# A nanobody against ribosomal protein uL13

The binder covers a surface of large ribosomal subunit protein uL13, from the Parcubacteria group, made of a strand near the N terminus, a neighbouring helix and the loop that follows it. Hydrophobic side chains lie there among lysines, histidines and an arginine. All structures and outcomes described here are computer predictions, untested by experiment.

Target sequence: MTMARIIHTIDAADKIAGRLASQIAVLLQGKHKPSYQPNIDGGDAVHIENAGKMRFSGKKLEKKVYHRFTGYPGGIRTTRLSELFENRPEHVLRMMVQNMLPKNKLRNGMLKRLSFVKDKK

Starting nanobody: QVQLVESGGGLVQAGGSLRLSCAASERIDDDYAVGWFRQAPGKEREFVAAIYLIAGRTDYADSVKGRFTISRDNNKNTISLQMNSLKPEDTAVYYCAALDLTRVRYGRPGYDHWGQGTQVTVSS

Numbering runs sequentially along each chain, without an antibody scheme. At the start, the binder's CDR1 faces target K15 and R19, CDR2 lies along the strand from I6 to I10, and CDR3 covers the helix and the loop around K31. Each step alters the running best and is compared with it.

## The strand edge and the helix face

The first step is R to L at position 57, in CDR2. The arginine rests against target I6 and hydrogen-bonds to the backbone of I7. The predicted effect is strongly negative, and the starting design stays. The variant cannot be placed reliably on the target, plausibly because leucine has no donor for the strand's backbone.

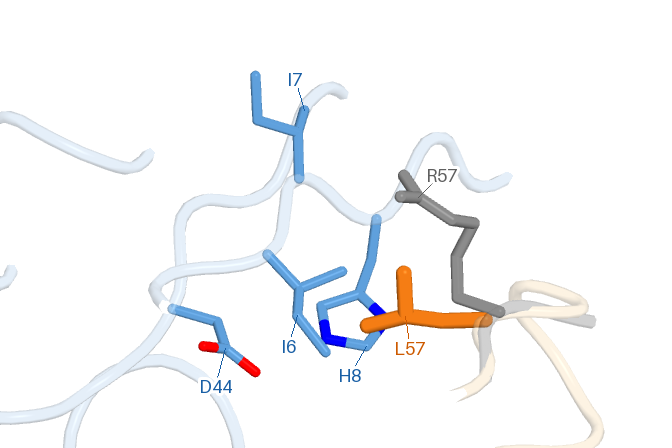
R to L at position 57, laid onto the earlier pose near target I6, I7 and H8, with the old side chain gray, the new one orange and target residues blue. These views use one predicted model apiece and draw its polar contacts as dashes; the discussion ignores those that don't recur across predictions.

Next comes V to L at position 104, in CDR3, where valine touches target V26 and K31. Predicted binding is greatly improved, and this variant becomes the running best. Leucine keeps those contacts and adds a backbone hydrogen bond to K31, while binder R105 now meets target S22 and M100. Giving up valine's branching near the backbone may let the loop settle more comfortably.

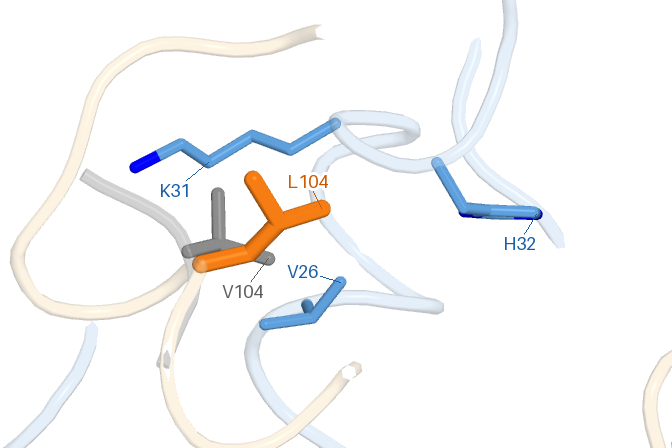
V to L at position 104, with target V26, K31 and H32.

Two substitutions follow together: I to L at position 54 and R to Y at position 105. The isoleucine contacts target I10 and Q23, and the arginine S22 and M100. The pair ranks worse and is dropped. The tyrosine adds target A25, V26 and hydrogen bonds at K31 and M100, but the leucine now also touches K15, and binder D30 loses its salt bridge to that lysine. The lost bridge may outweigh the gains, though this step alone cannot separate the substitutions.

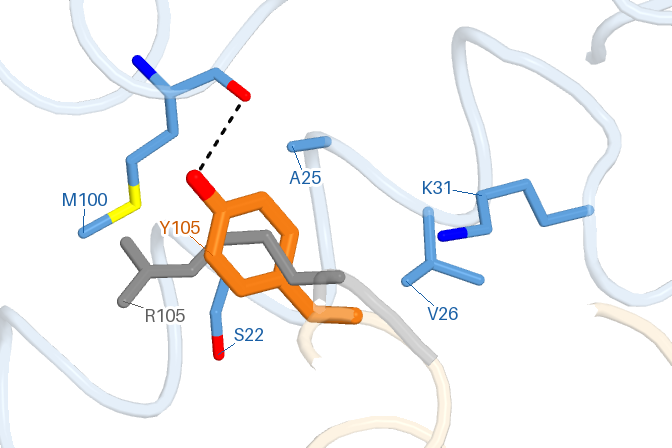
R to Y at position 105, with target S22, A25, V26, K31 and M100.

## Around the target's lysine and histidine loop

The next substitution is G to V at position 107, whose backbone hydrogen-bonds to target K31. Predicted binding is reduced, so glycine stays. Valine only grazes K31 and the bond is gone, which suggests that it depends on a backbone shape that glycine adopts more easily.

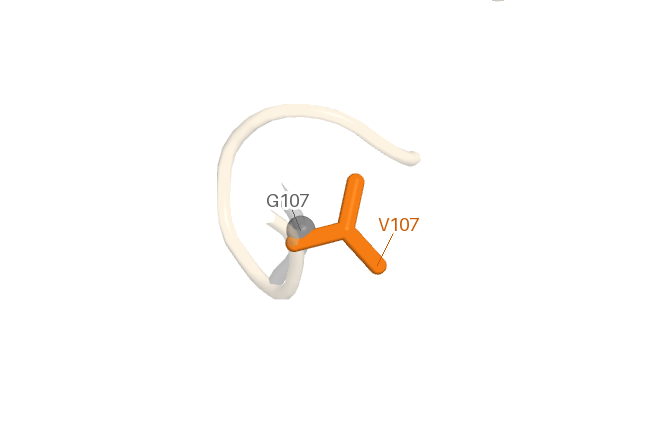
G to V at position 107, with no target residue near enough to be drawn.

Y to F at position 111 removes the hydroxyl from a ring that only brushes target H32. The variant is predicted to bind far worse and is set aside. No dependable binding arrangement emerges. So faint a contact does not explain the loss; the hydroxyl may help support the binder's own loop.

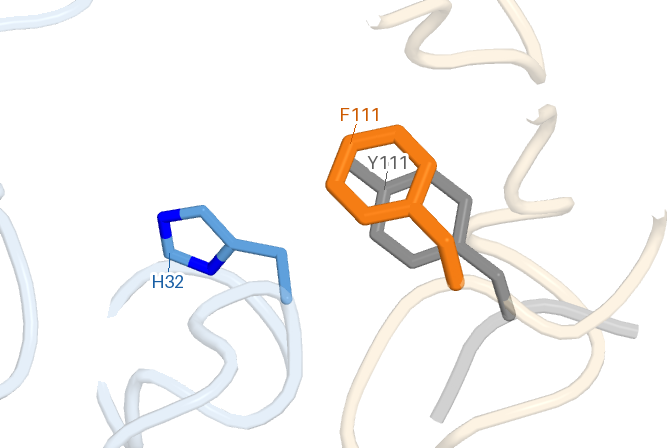
Y to F at position 111, beside target H32.

In CDR2, D to M at position 59 replaces an aspartate lying against target I6. This is predicted to weaken binding greatly, and aspartate is retained. Methionine leaves I6 for target M3 and K33. A short acid may suit this spot because of the positive charge nearby, on target K33 and binder R57.

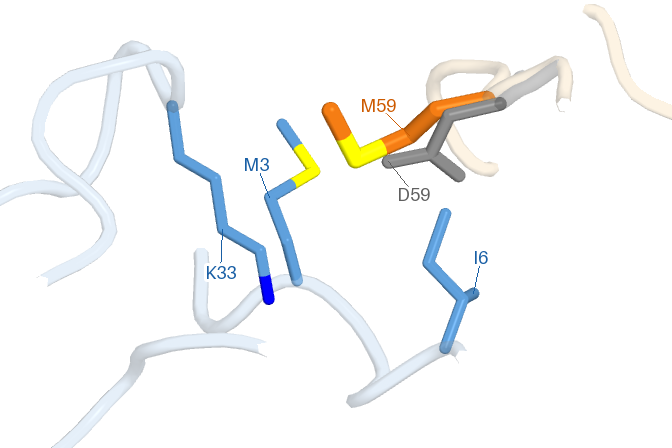
D to M at position 59, with target M3, I6 and K33.

L to G at position 104 removes the side chain that touches target V26 and K31, at a residue whose backbone also bonds to K31. Predicted binding is essentially unchanged, and the running best keeps leucine. Glycine makes only glancing contacts, but binder L101 reaches target V26, P109 meets K31, and G110 forms a backbone bond with K31. The loop seems able to compensate, so leucine's advantage over valine probably owes more to loop shape than to bulk.

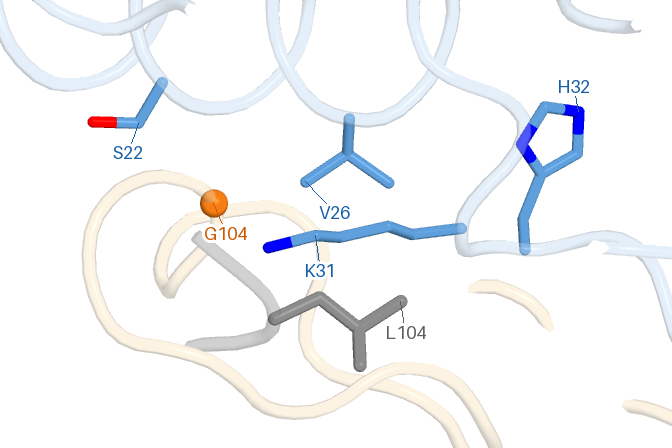
L to G at position 104, with target S22, V26, K31 and H32.

## The strand and the charged end of the helix

Position 57 now goes from R to Y. In the running best, the arginine lies across target I6 and H8 and bonds to the I7 backbone. The variant ranks far worse and is discarded, its placement on the target uncertain. Tyrosine can donate a hydrogen bond, but its rigid, neutral ring probably cannot reproduce arginine's flexible reach.

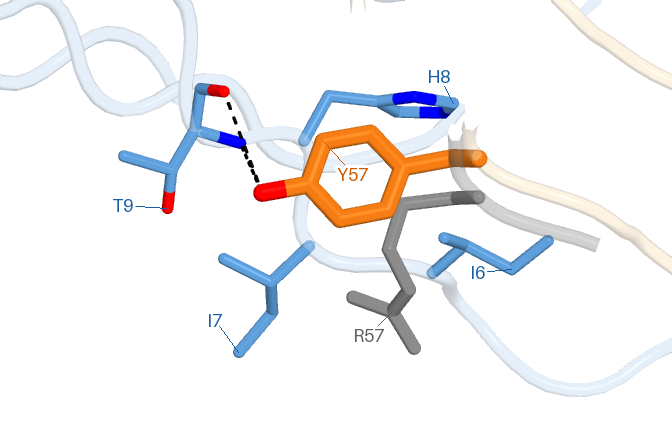
R to Y at position 57, along target I6, I7, H8 and T9.

Another step combines D to E at position 31 with R to D at position 57. The aspartate forms a salt bridge with target R19 and a hydrogen bond with Q23, while the arginine holds the strand as before. Predicted binding is sharply reduced, and neither substitution is kept. The complex is too uncertain to inspect. Losing the arginine could suffice, given the earlier steps, so the effect of glutamate remains unknown.

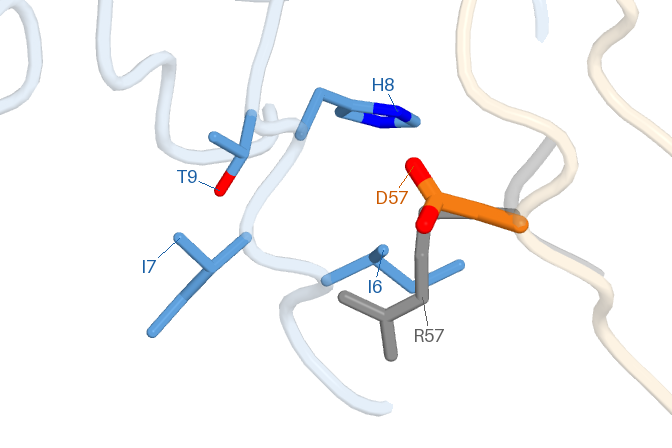
R to D at position 57, along target I6, I7, H8 and T9.

## The helix and its edges

R to Y at position 105 now appears alone, replacing the arginine against target S22 and M100. The predicted effect is positive, and the tyrosine joins the running best. It keeps both contacts, adds A25, bonds through its backbone to K31 and hydrogen-bonds to the M100 backbone. An aromatic ring likely suits this largely nonpolar patch better than a charge. Binder D30 keeps its salt bridge, and the comparison points to leucine at 54 as the liability in the earlier pair.

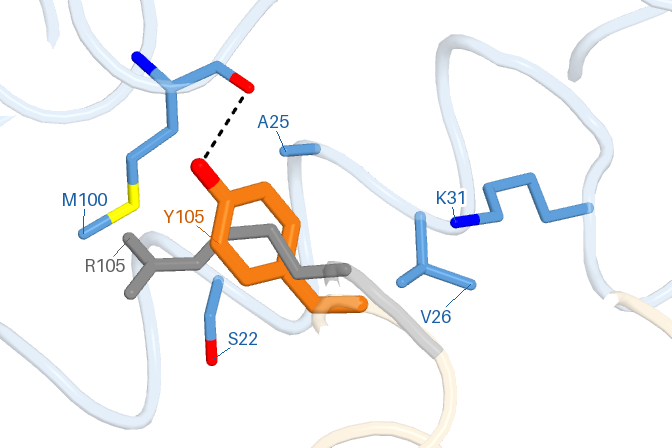
R to Y at position 105, with target S22, A25, V26, K31 and M100.

In CDR1, D to P at position 30 replaces the acid paired with target K15. The variant is predicted to bind much worse, so aspartate remains. No convincing complex results. Proline removes the charge and restricts the backbone, and either could be responsible.

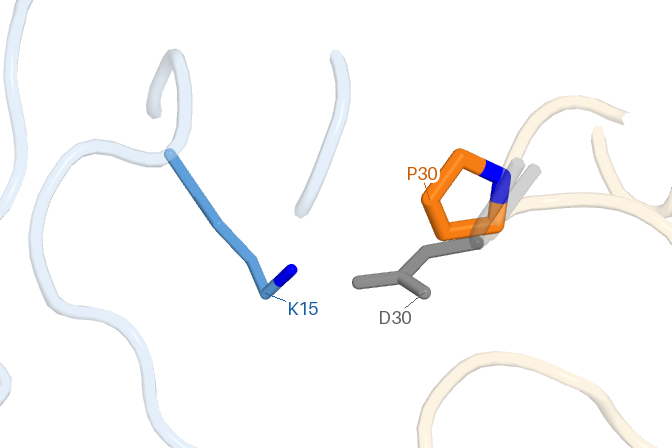
D to P at position 30, laid onto the earlier pose beside target K15.

I to N at position 54 puts an amide where isoleucine meets target I10 and Q23. The predicted effect is large and negative, and isoleucine is kept. The binder's position becomes uncertain. A polar group probably fits poorly against I10, and the leucine result suggests that shape matters as well.

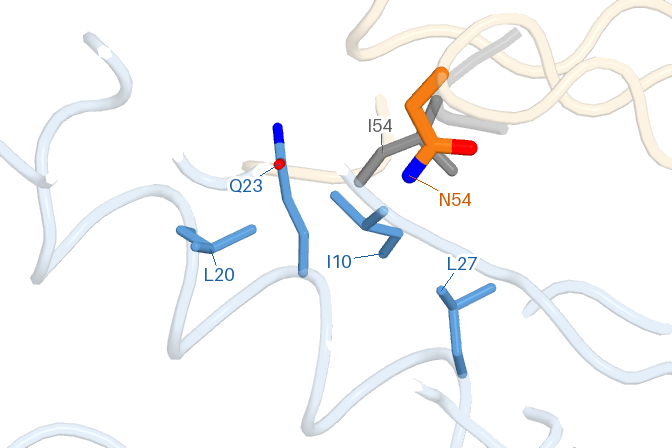
I to N at position 54, laid onto the earlier pose near target I10, L20, Q23 and L27.

## Along CDR3

Y to H at position 111 again alters the residue that skims target H32. This ranks far worse, leaving the running best intact, and gives no trustworthy structure of the complex. The contacts offer little explanation, but with phenylalanine also disfavored, both the ring and the hydroxyl of tyrosine appear to matter.

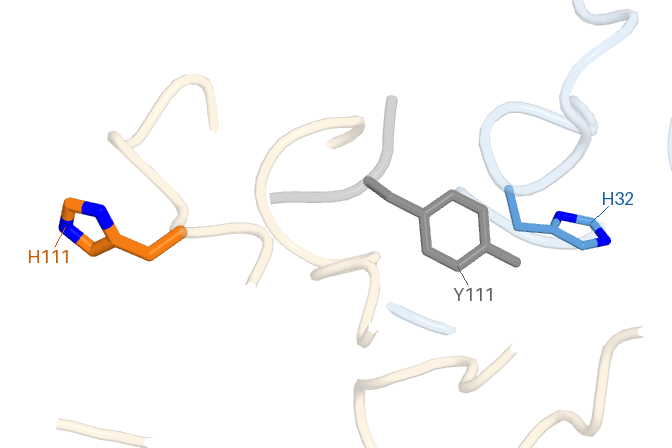
Y to H at position 111, laid onto the earlier pose beside target H32.

The next step pairs D to R at position 100 with T to I at position 102. The aspartate has no steady target contact; the threonine touches target R19 and hydrogen-bonds to Q23. Predicted binding is improved, and both are carried forward. Isoleucine stays against R19, and binder L101 gains target L27. Yet the new arginine sits near the like charge of R19, and the hydrogen bonds of binder residues 102 and 105 disappear. Better nonpolar contact may outweigh these costs, but neither substitution can be credited separately.

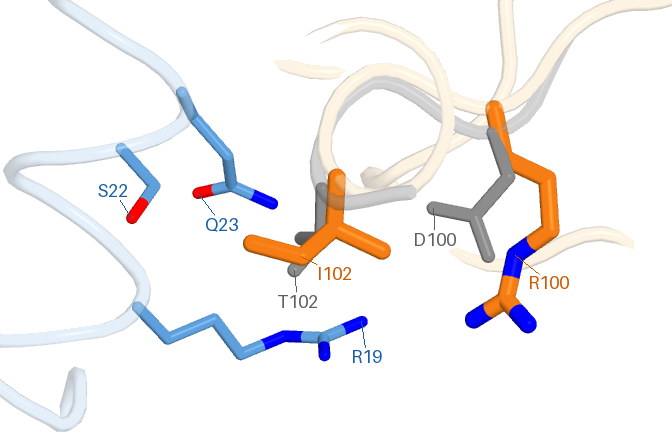
D to R at position 100 and T to I at position 102, with target R19, S22 and Q23.

L to G at position 101 takes away the side chain lying on target Q23 and L27. It is predicted to weaken binding severely, and leucine stays. The variant finds no well-defined seat, probably because glycine leaves a hydrophobic gap over the helix and loosens the loop.

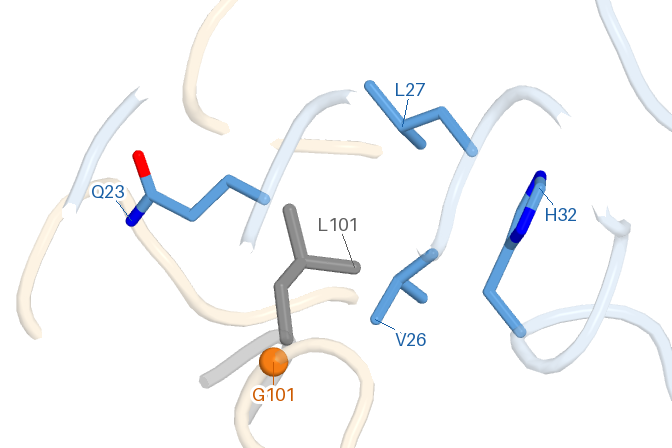
L to G at position 101, laid onto the earlier pose near target Q23, V26, L27 and H32.

## The two flanks of the helix

I to F at position 54 comes together with L to D at position 104. The isoleucine touches target I10; the leucine covers V26, K31 and H32 and keeps its backbone bond to K31. The pair is predicted to bind far worse and is not retained. No reliable arrangement is found. The ring may crowd I10, or the acid may be costly beside V26, and the two effects cannot be separated.

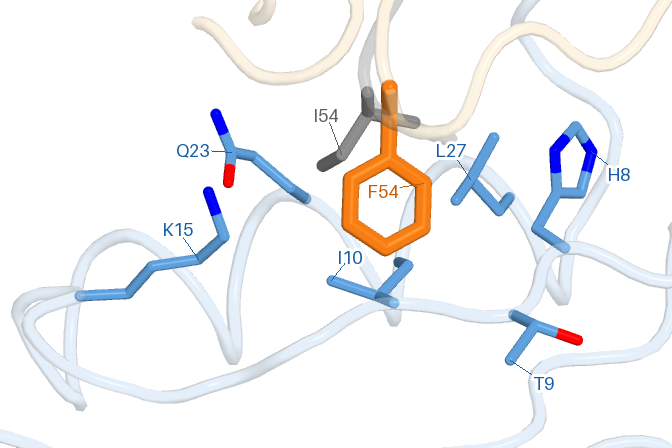
I to F at position 54, laid onto the earlier pose near target I10, K15, Q23 and L27.

D to Q at position 30 exchanges the partner of target K15 for a neutral amide. Predicted binding is greatly reduced, so aspartate stays. Here too the binding geometry is unresolved. Since glutamine lacks proline's backbone restriction, the missing charge is the simplest explanation for both results.

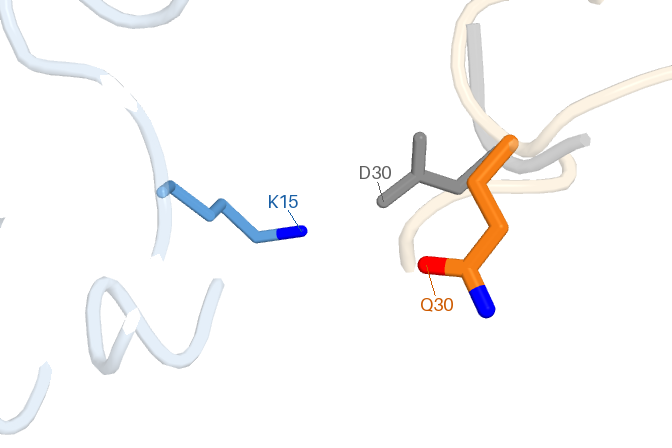
D to Q at position 30, laid onto the earlier pose beside target K15.

## The interface as a whole

The best design carries R100, I102, L104 and Y105, all in CDR3. It ranks far better than the start, and its interface is predicted with confidence.

Final nanobody: QVQLVESGGGLVQAGGSLRLSCAASERIDDDYAVGWFRQAPGKEREFVAAIYLIAGRTDYADSVKGRFTISRDNNKNTISLQMNSLKPEDTAVYYCAALRLIRLYYGRPGYDHWGQGTQVTVSS

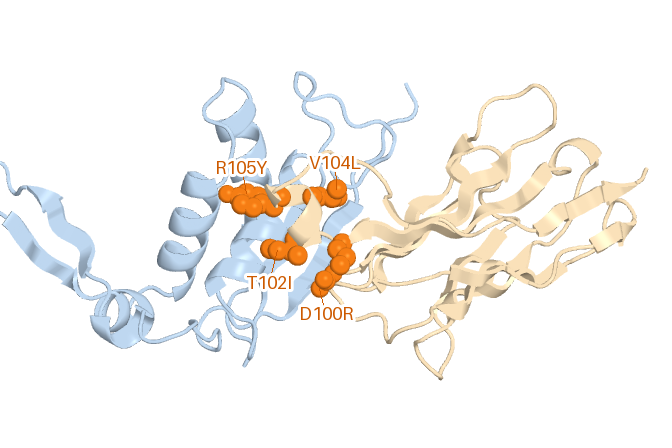
The final complex, with the target pale blue, the binder pale orange and the side chains that differ from the start as orange spheres.

The predictions favor a binder with an acid at position 30 for target K15, arginine at 57 for the strand backbone, aspartate at 59 beside I6, and isoleucine at 54 against I10. Binder D31 pairs with target R19, and framework F37 and F47 rest on target P34, though none of these is varied alone.

Over the helix, they favor nonpolar and aromatic CDR3 side chains: leucine at 101 on target L27 and tyrosine at 105 on A25 and M100, with R100 and I102 supported only as a pair. Near target K31, loop shape seems to count most, with leucine or glycine at 104, glycine at 107 and tyrosine at 111. The predictions argue against neutralizing position 30, replacing the arginine at 57, making 54 polar, stripping the side chain from 101, or using valine at 104 or 107.